Interviewer: The target is an acyl carrier protein from Actinomycetota, with this sequence: MTTVAEPAQLHDLIADVLDLDPGTVTDADTPATLPAWTSLRHLQLVVTLEEVYAVSFAYEEVRDVPSIGFLRDLLRGKGAAV

The starting binder is a nanobody, numbered sequentially along its chain: QVQLVESGGGLVQAGGSLRLSCAASGLTVSSYTNGWFRQAPGKEREFVAAIMLRGRLFYADSVKGRFTISRDNSKNTQYLQMNSLKPEDTAVYYCAALRVDRGSPSSIDEYWGQGTQVTVSS

Predicted structure:
Amino acid sequence: MTTVAEPAQLHDLIADVLDLDPGTVTDADTPATLPAWTSLRHLQLVVTLEEVYAVSFAYEEVRDVPSIGFLRDLLRGKGAAV
Amino acid sequence: QVQLVESGGGLVQAGGSLRLSCAASGLTVSSYTNGWFRQAPGKEREFVAAIMLRGRLFYADSVKGRFTISRDNSKNTQYLQMNSLKPEDTAVYYCAALRVDRGSPSSIDEYWGQGTQVTVSS
């Protein structure tokens, strides 16, 4: 049984979607600090987060993501254990 | 064998309309997030529109109000209706189908068409 995602697990999931090494992303990272965070990878990330955490996003919630920390707060607001 | 085939591109005057189609084989479009991306010469491929798995529609700000994405499950085809076209919409348009890999939720099965050219003249 897969355990509920923990804080470090969110960073590793994001790094994996962005094809970055584990442990290289932080809550302070943004699309501006991570060049790998392209519009394609952004859609892939949204699809992955919805599936892994069983949540749904409105486009307006994820269109302008100022940081990974923002994504964490958004996921928490939807009931994800992050 | 999965295949996505775009059609409907072409040359159109500014203000005109085009409808792009993306016919799928080897997968069922309703089981995927369906989307459109575009790439202009010398630029990165950019997001245009998507139908999320649960039916929500996403549009880039630059096309909202002008473009409509839709899907016809009986024809296994997704569509992009493009109205009020502008010269800056000129690009190769690619359809895509994306789904989380069943065996590895951090990876995505992704399929792409070969693209169709849209050229909007002023």

Designer: All structures and binding effects here are model predictions, and experiments might show something different.

Interviewer: What happens with F58V+V100I in the binder?

Designer: F58, in CDR2, rests against target V46, A58, Y59 and V62, while V100, in CDR3, meets target V47, T48 and E51. The mutant comes out behind the starting design in the prediction. It has no reliable pose. Valine may be too small for the patch the ring covers, but either change could be responsible.

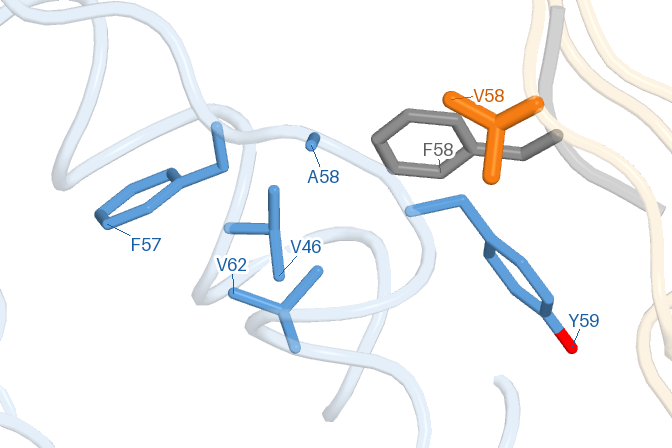
F58V is shown near target V46, A58, Y59 and V62, with the old side chain gray, the new one orange and target residues blue. Each close-up shows one of several predicted models, with close polar atoms joined by dashes; some don't hold up in repeat predictions, and the text doesn't count them.

Interviewer: And R56W+F58L?

Designer: R56, in CDR2, forms a salt bridge with target E50, touches target S56 and hydrogen-bonds to the backbone of target F57. F58 covers the neighboring hydrophobic patch. The pair is predicted to destabilize the complex greatly, leaving no dependable pose. Crowding by tryptophan and loss of the ring at 58 are both plausible causes.

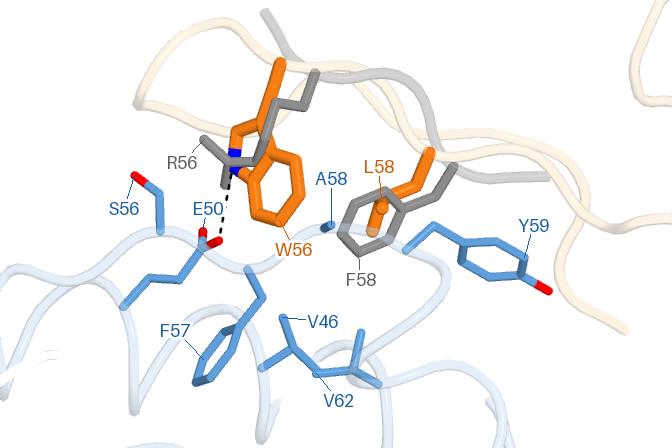
R56W+F58L is shown with target V46, E50, F57 and Y59.

Interviewer: What about R56W+S106N?

Designer: Besides R56, this replaces S106, a CDR3 residue that touches and hydrogen-bonds to target D16. It falls far behind in the prediction, and its placement is uncertain. Both mutants containing W56 fare badly, which casts suspicion on that bulky ring without isolating it.

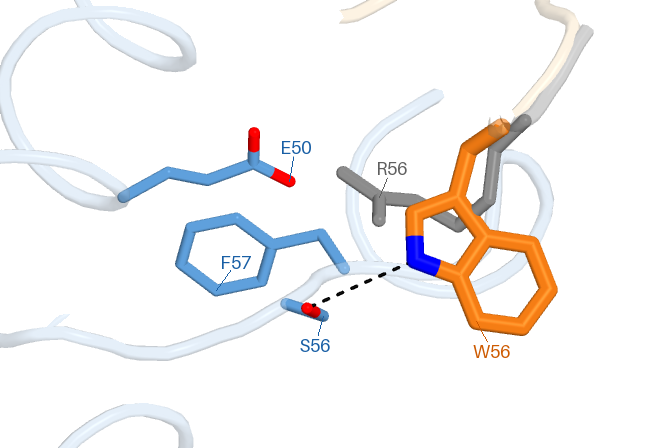
R56W appears beside target E50, S56 and F57.

Interviewer: How does M52K+P105A fare?

Designer: M52, in CDR2, lies against target L43, and P105, in CDR3, only grazes target T48 and V52. The changes are predicted to destabilize the complex, and no trustworthy pose emerges. A charge beside a hydrophobic helix face could be costly, though removing proline might also loosen CDR3.

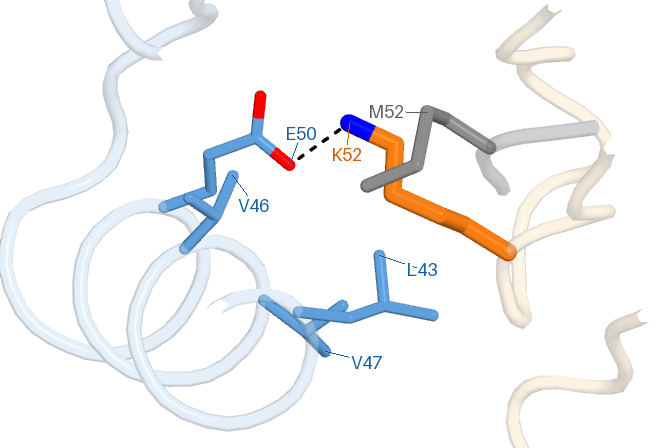
M52K is drawn with target L43, V46, V47 and E50.

Interviewer: What does F58E do on its own?

Designer: It replaces the ring that spans target V46, A58, Y59 and V62, and it comes out behind in the prediction. The glutamate touches target Y59 and hydrogen-bonds to its backbone, but loses the rest of the patch. A polar bond apparently cannot make up for that hydrophobic coverage.

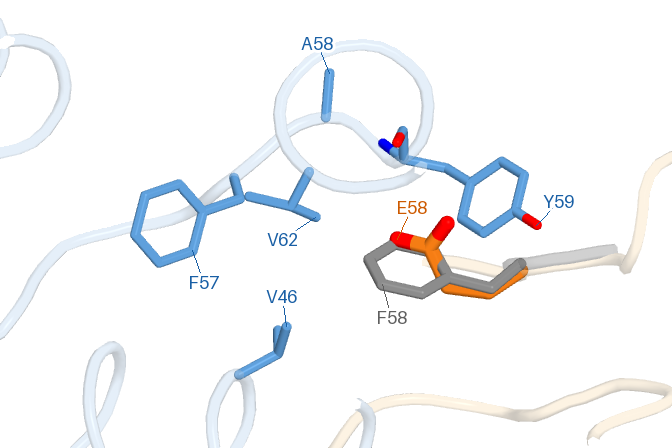
F58E is shown among target V46, A58, Y59 and V62.

Interviewer: And I108Y?

Designer: I108, in CDR3, leans on target Q44. Predicted binding is about unchanged. Tyrosine keeps that contact and adds a hydrogen bond to target R41, while binder S106 stops packing against target D16. The gain and loss may cancel.

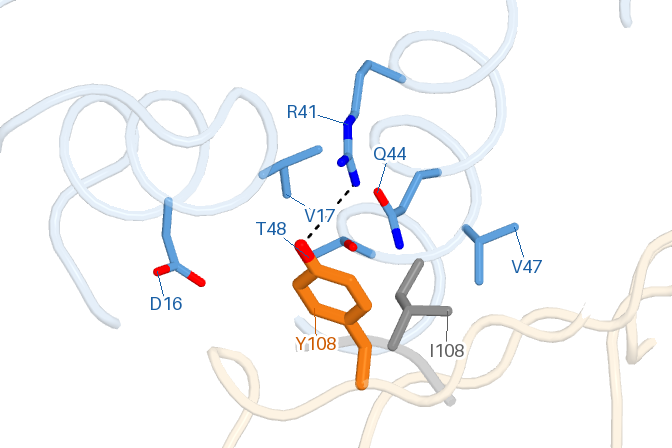
I108Y appears with target D16, R41 and Q44.

Interviewer: What about T33I?

Designer: T33, in CDR1, sits against target V47. This single change is predicted to destabilize the complex severely. With no reliable pose, there are no contacts to explain it. The space may be too tight for isoleucine, or the threonine hydroxyl may help shape the binder.

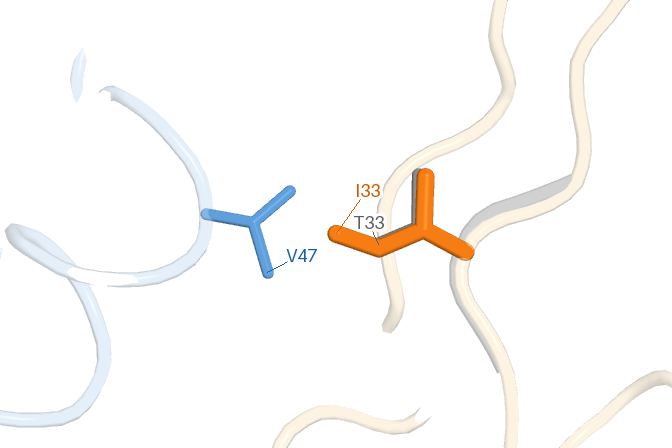
T33I is laid onto the earlier design's pose beside target V47.

Interviewer: What happens with R56M?

Designer: It removes the arginine that reaches target E50, S56 and F57. The mutant comes out level in the prediction. Methionine trades all those contacts for packing against target A58, which suggests that the salt bridge is dispensable. Exposed charge pairs often gain little because water competes for them.

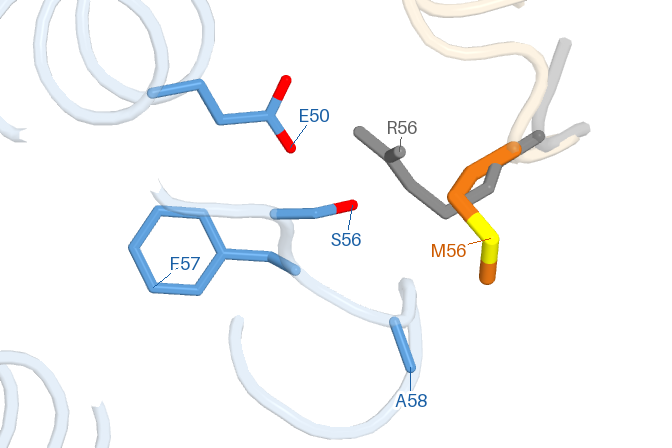
R56M is drawn near target E50, S56, F57 and A58.

Interviewer: And Y59R+I108L?

Designer: Binder Y59, in CDR2, hydrogen-bonds through its backbone to target Y59, and I108 touches target Q44. Predicted stability hardly moves, so the starting design remains the best design so far. Both contacts survive, although binder K64 loses its salt bridge to target E60. A backbone bond can plausibly tolerate a different side chain, and leucine closely resembles isoleucine.

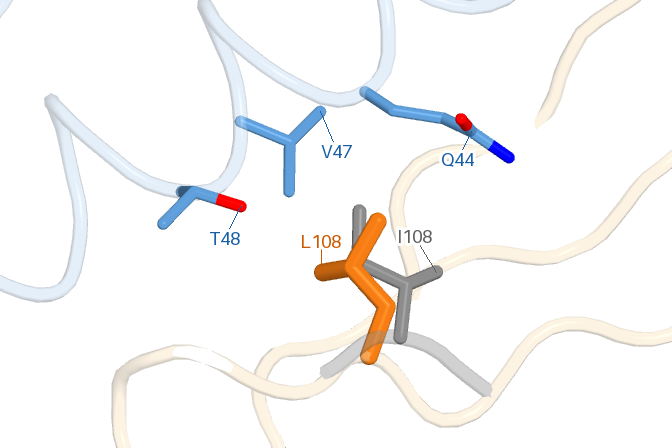
I108L is shown with target Q44, V47 and T48.

Interviewer: How about R56S?

Designer: Again the arginine goes, with its contacts to target E50, S56 and the F57 backbone. This mutant comes out ahead in the prediction and becomes the best design so far. Serine keeps only the bond to target F57. Elsewhere, binder R54 now touches target S56, binder F47 packs against target S39, and the backbone of binder V100 bonds to target E51, while binder R45 loses its backbone bond to target S39. A short polar side chain may let the surrounding loops settle more comfortably.

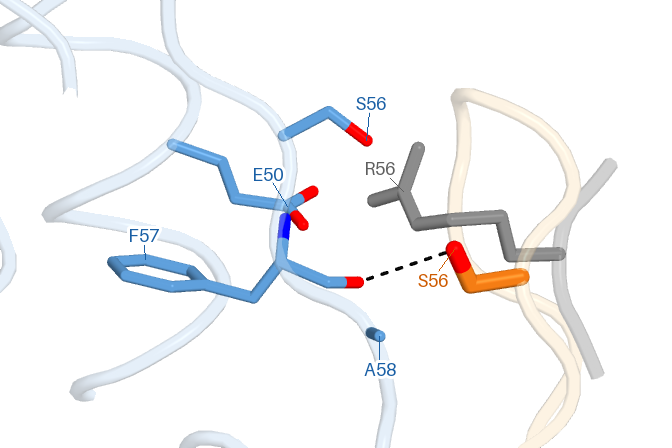
R56S appears beside target E50, S56, F57 and A58.

Interviewer: With R56S carried forward, what does V100H+P105D do?

Designer: V100 touches target V47, T48 and E51 and has that new backbone bond, while P105 skims target L13, T48 and V52. The prediction is essentially a tie. H100 retains only packing with target E51, and D105 hardly reaches target L13. A new salt bridge from binder R102 to target E51 may offset the losses.

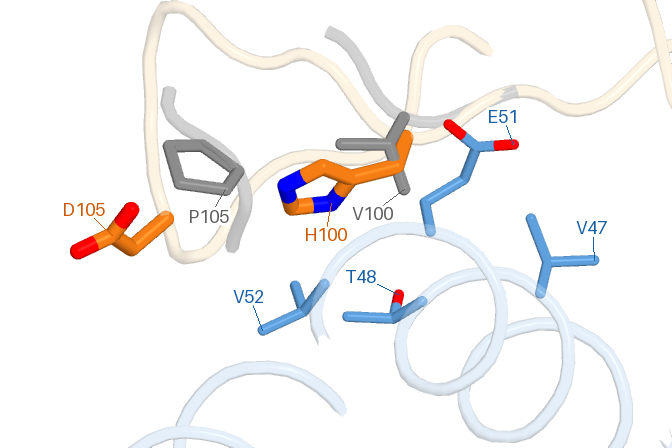
V100H+P105D is shown with target V47, T48, E51 and V52.

Interviewer: And L57R+V100H?

Designer: L57, in CDR2, only brushes target Y59, and V100 lies along the target helix from V47 to E51. Modelled binding stays about the same. R57 remains peripheral, H100 keeps the backbone bond and touches target E51 and V52, and binder F47 stops packing against target S39. Position 100 seems able to accommodate histidine by shifting its contacts.

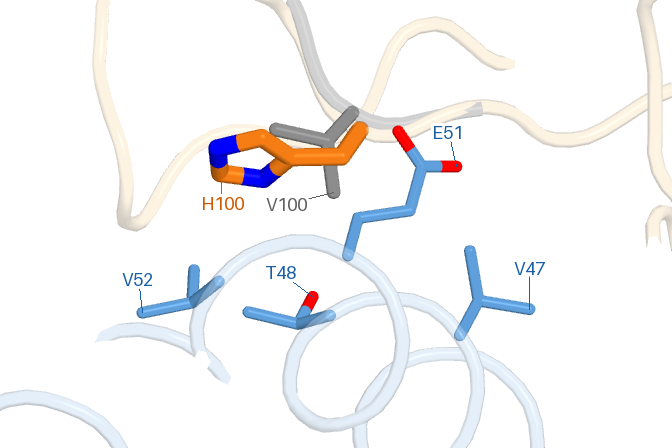
V100H is drawn against target V47, T48, E51 and V52.

Interviewer: What comes of F58Y+S106G?

Designer: F58 covers target V46, A58, Y59 and V62, and S106 bonds to target D16. Together the changes are predicted to stabilize the complex, and both join R56S in the best design so far. Y58 keeps the whole patch and adds a hydrogen bond to the backbone of target F57. G106 makes only glancing contact with target L13, D16 and V17, and binder F47 loses its packing with target S39. Adding a bond while keeping the ring is an appealing explanation, but glycine's flexibility could also contribute.

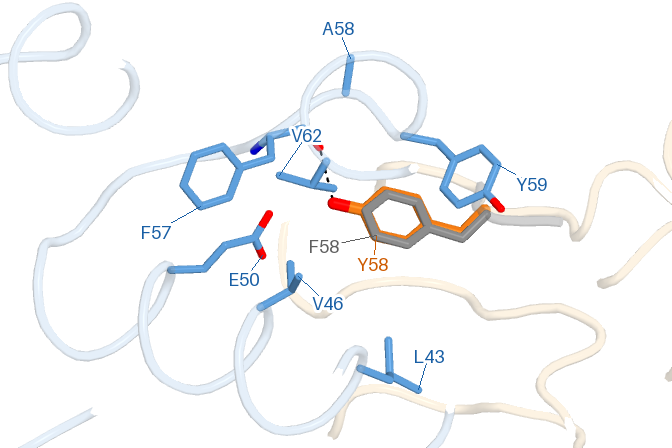
F58Y is shown among target V46, F57, A58, Y59 and V62.

Interviewer: From there, what about L53R+Y58F?

Designer: L53, in CDR2, touches target E51, and Y58 has its patch and its bond to target F57. The mutant comes out behind in the prediction. R53 forms a salt bridge with target E51, but F58 lacks the hydrogen bond, and binder R54 loses its packing with target A54, V55 and S56. This fits a useful role for the tyrosine hydroxyl, although R53 may also disturb the loop.

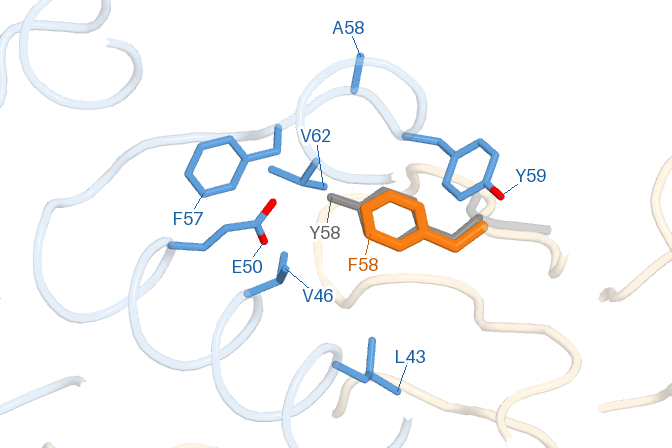
Y58F appears with target V46, F57, A58, Y59 and V62.

Interviewer: And I108V?

Designer: I108 now touches target Q44 and V47. The change is neutral in the prediction. Valine keeps only the contact with target Q44. Since tyrosine and leucine also reach that residue, position 108 appears tolerant of size.

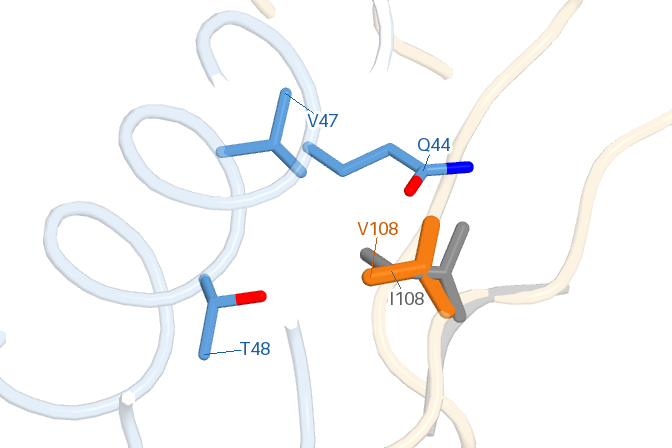
I108V is drawn near target Q44, V47 and T48.

Interviewer: What does S56T do?

Designer: Binder S56 hydrogen-bonds to the backbone of target F57. The mutant comes out about even in the prediction. Threonine merely grazes target F57 and A58, and binder R54 loses contact with target V55 and S56. Those losses don't explain a tie, but they suggest that compactness at 56 may matter more than this particular bond.

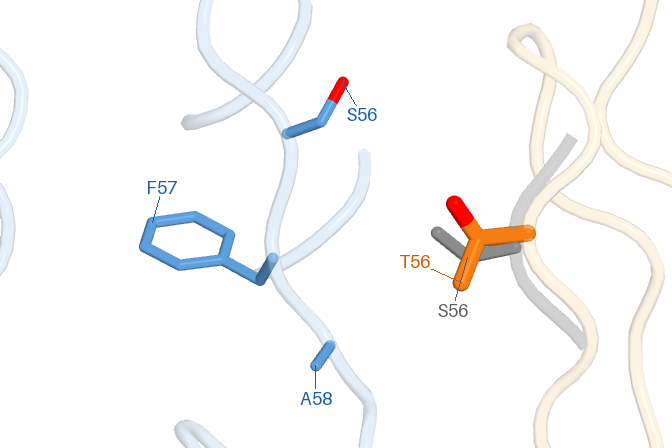
S56T is shown beside target S56, F57 and A58.

Interviewer: How does A50L+P105I fare?

Designer: A50, in CDR2, touches target L43, while P105 is at the fringe of the interface. Predicted stability is much the same, so neither change is kept. L50 still meets target L43, and I105 packs against target L13 and V52. New hydrogen bonds link binder R54 to the backbone of target V55 and binder S56 to target S56. However, binder F47 loses its bond to target S39, and binder M52 and R54 lose packing with target L43 and V55, respectively. The added bulk seems simply to redistribute contacts.

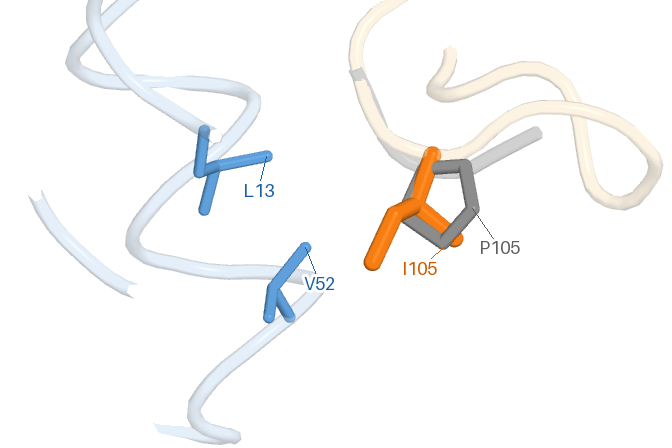
P105I appears with target L13 and V52.

Interviewer: And S56N+E110T?

Designer: Binder S56 bonds to the backbone of target F57, and E110, in CDR3, bonds to target Q44. The pair comes out ahead in the prediction and is kept. Both bonds persist, and N56 adds another to target S56. Binder L98 gains contact with target Q44, while binder L53 leaves target E51. Asparagine's amide can serve two partners, and the shorter threonine may make room near target Q44, but neither change can take the credit alone.

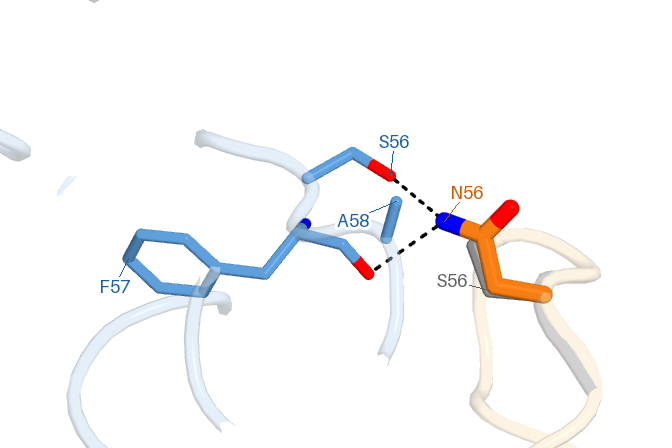
S56N is drawn with target S56, F57 and A58.

Interviewer: Which design is best overall?

Designer: The one carrying R56N+F58Y+S106G+E110T, which comes out far ahead of the start in the prediction and has a confidently modelled interface. Its sequence is: QVQLVESGGGLVQAGGSLRLSCAASGLTVSSYTNGWFRQAPGKEREFVAAIMLRGNLYYADSVKGRFTISRDNSKNTQYLQMNSLKPEDTAVYYCAALRVDRGSPGSIDTYWGQGTQVTVSS

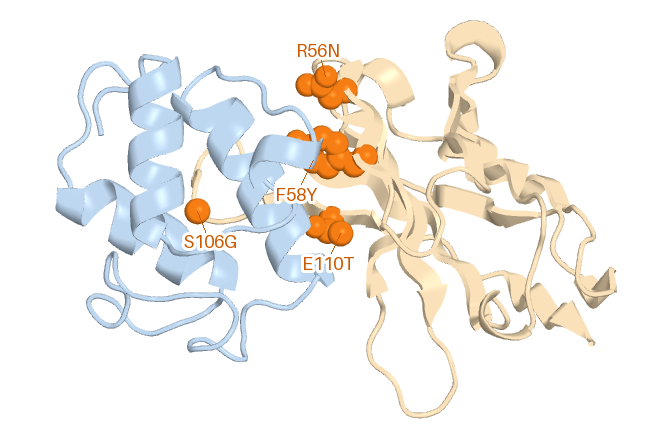
The whole final complex shows the target in pale blue and the binder in pale orange, with side chains that differ from the start as orange spheres.

Interviewer: What does this target want from a binder?

Designer: The predictions favor a hydrophobic core edged with hydrogen bonds. Binder F37, F47, A50, M52, L98 and W112 cover target L40 and L43, while binder T33 fits against target V47. Binder position 58 favors an aromatic ring over target V46, A58, Y59 and V62, probably tyrosine, which also bonds to the backbone of target F57. Position 56 favors a compact polar side chain, such as serine or asparagine.

Around that core, binder T110 hydrogen-bonds to target Q44, and binder D61 and K64 pair with target R63 and E60. Binder positions 105 and 108 appear permissive.

The predictions argue against isoleucine at 33 and glutamate at 58. Less certainly, because the changes come in pairs, they also disfavor aliphatic residues at 58, tryptophan at 56 and lysine at 52. Mutants that add a salt bridge to target E51 show no predicted gain, so preserving the core's fit looks more useful than adding charge pairs.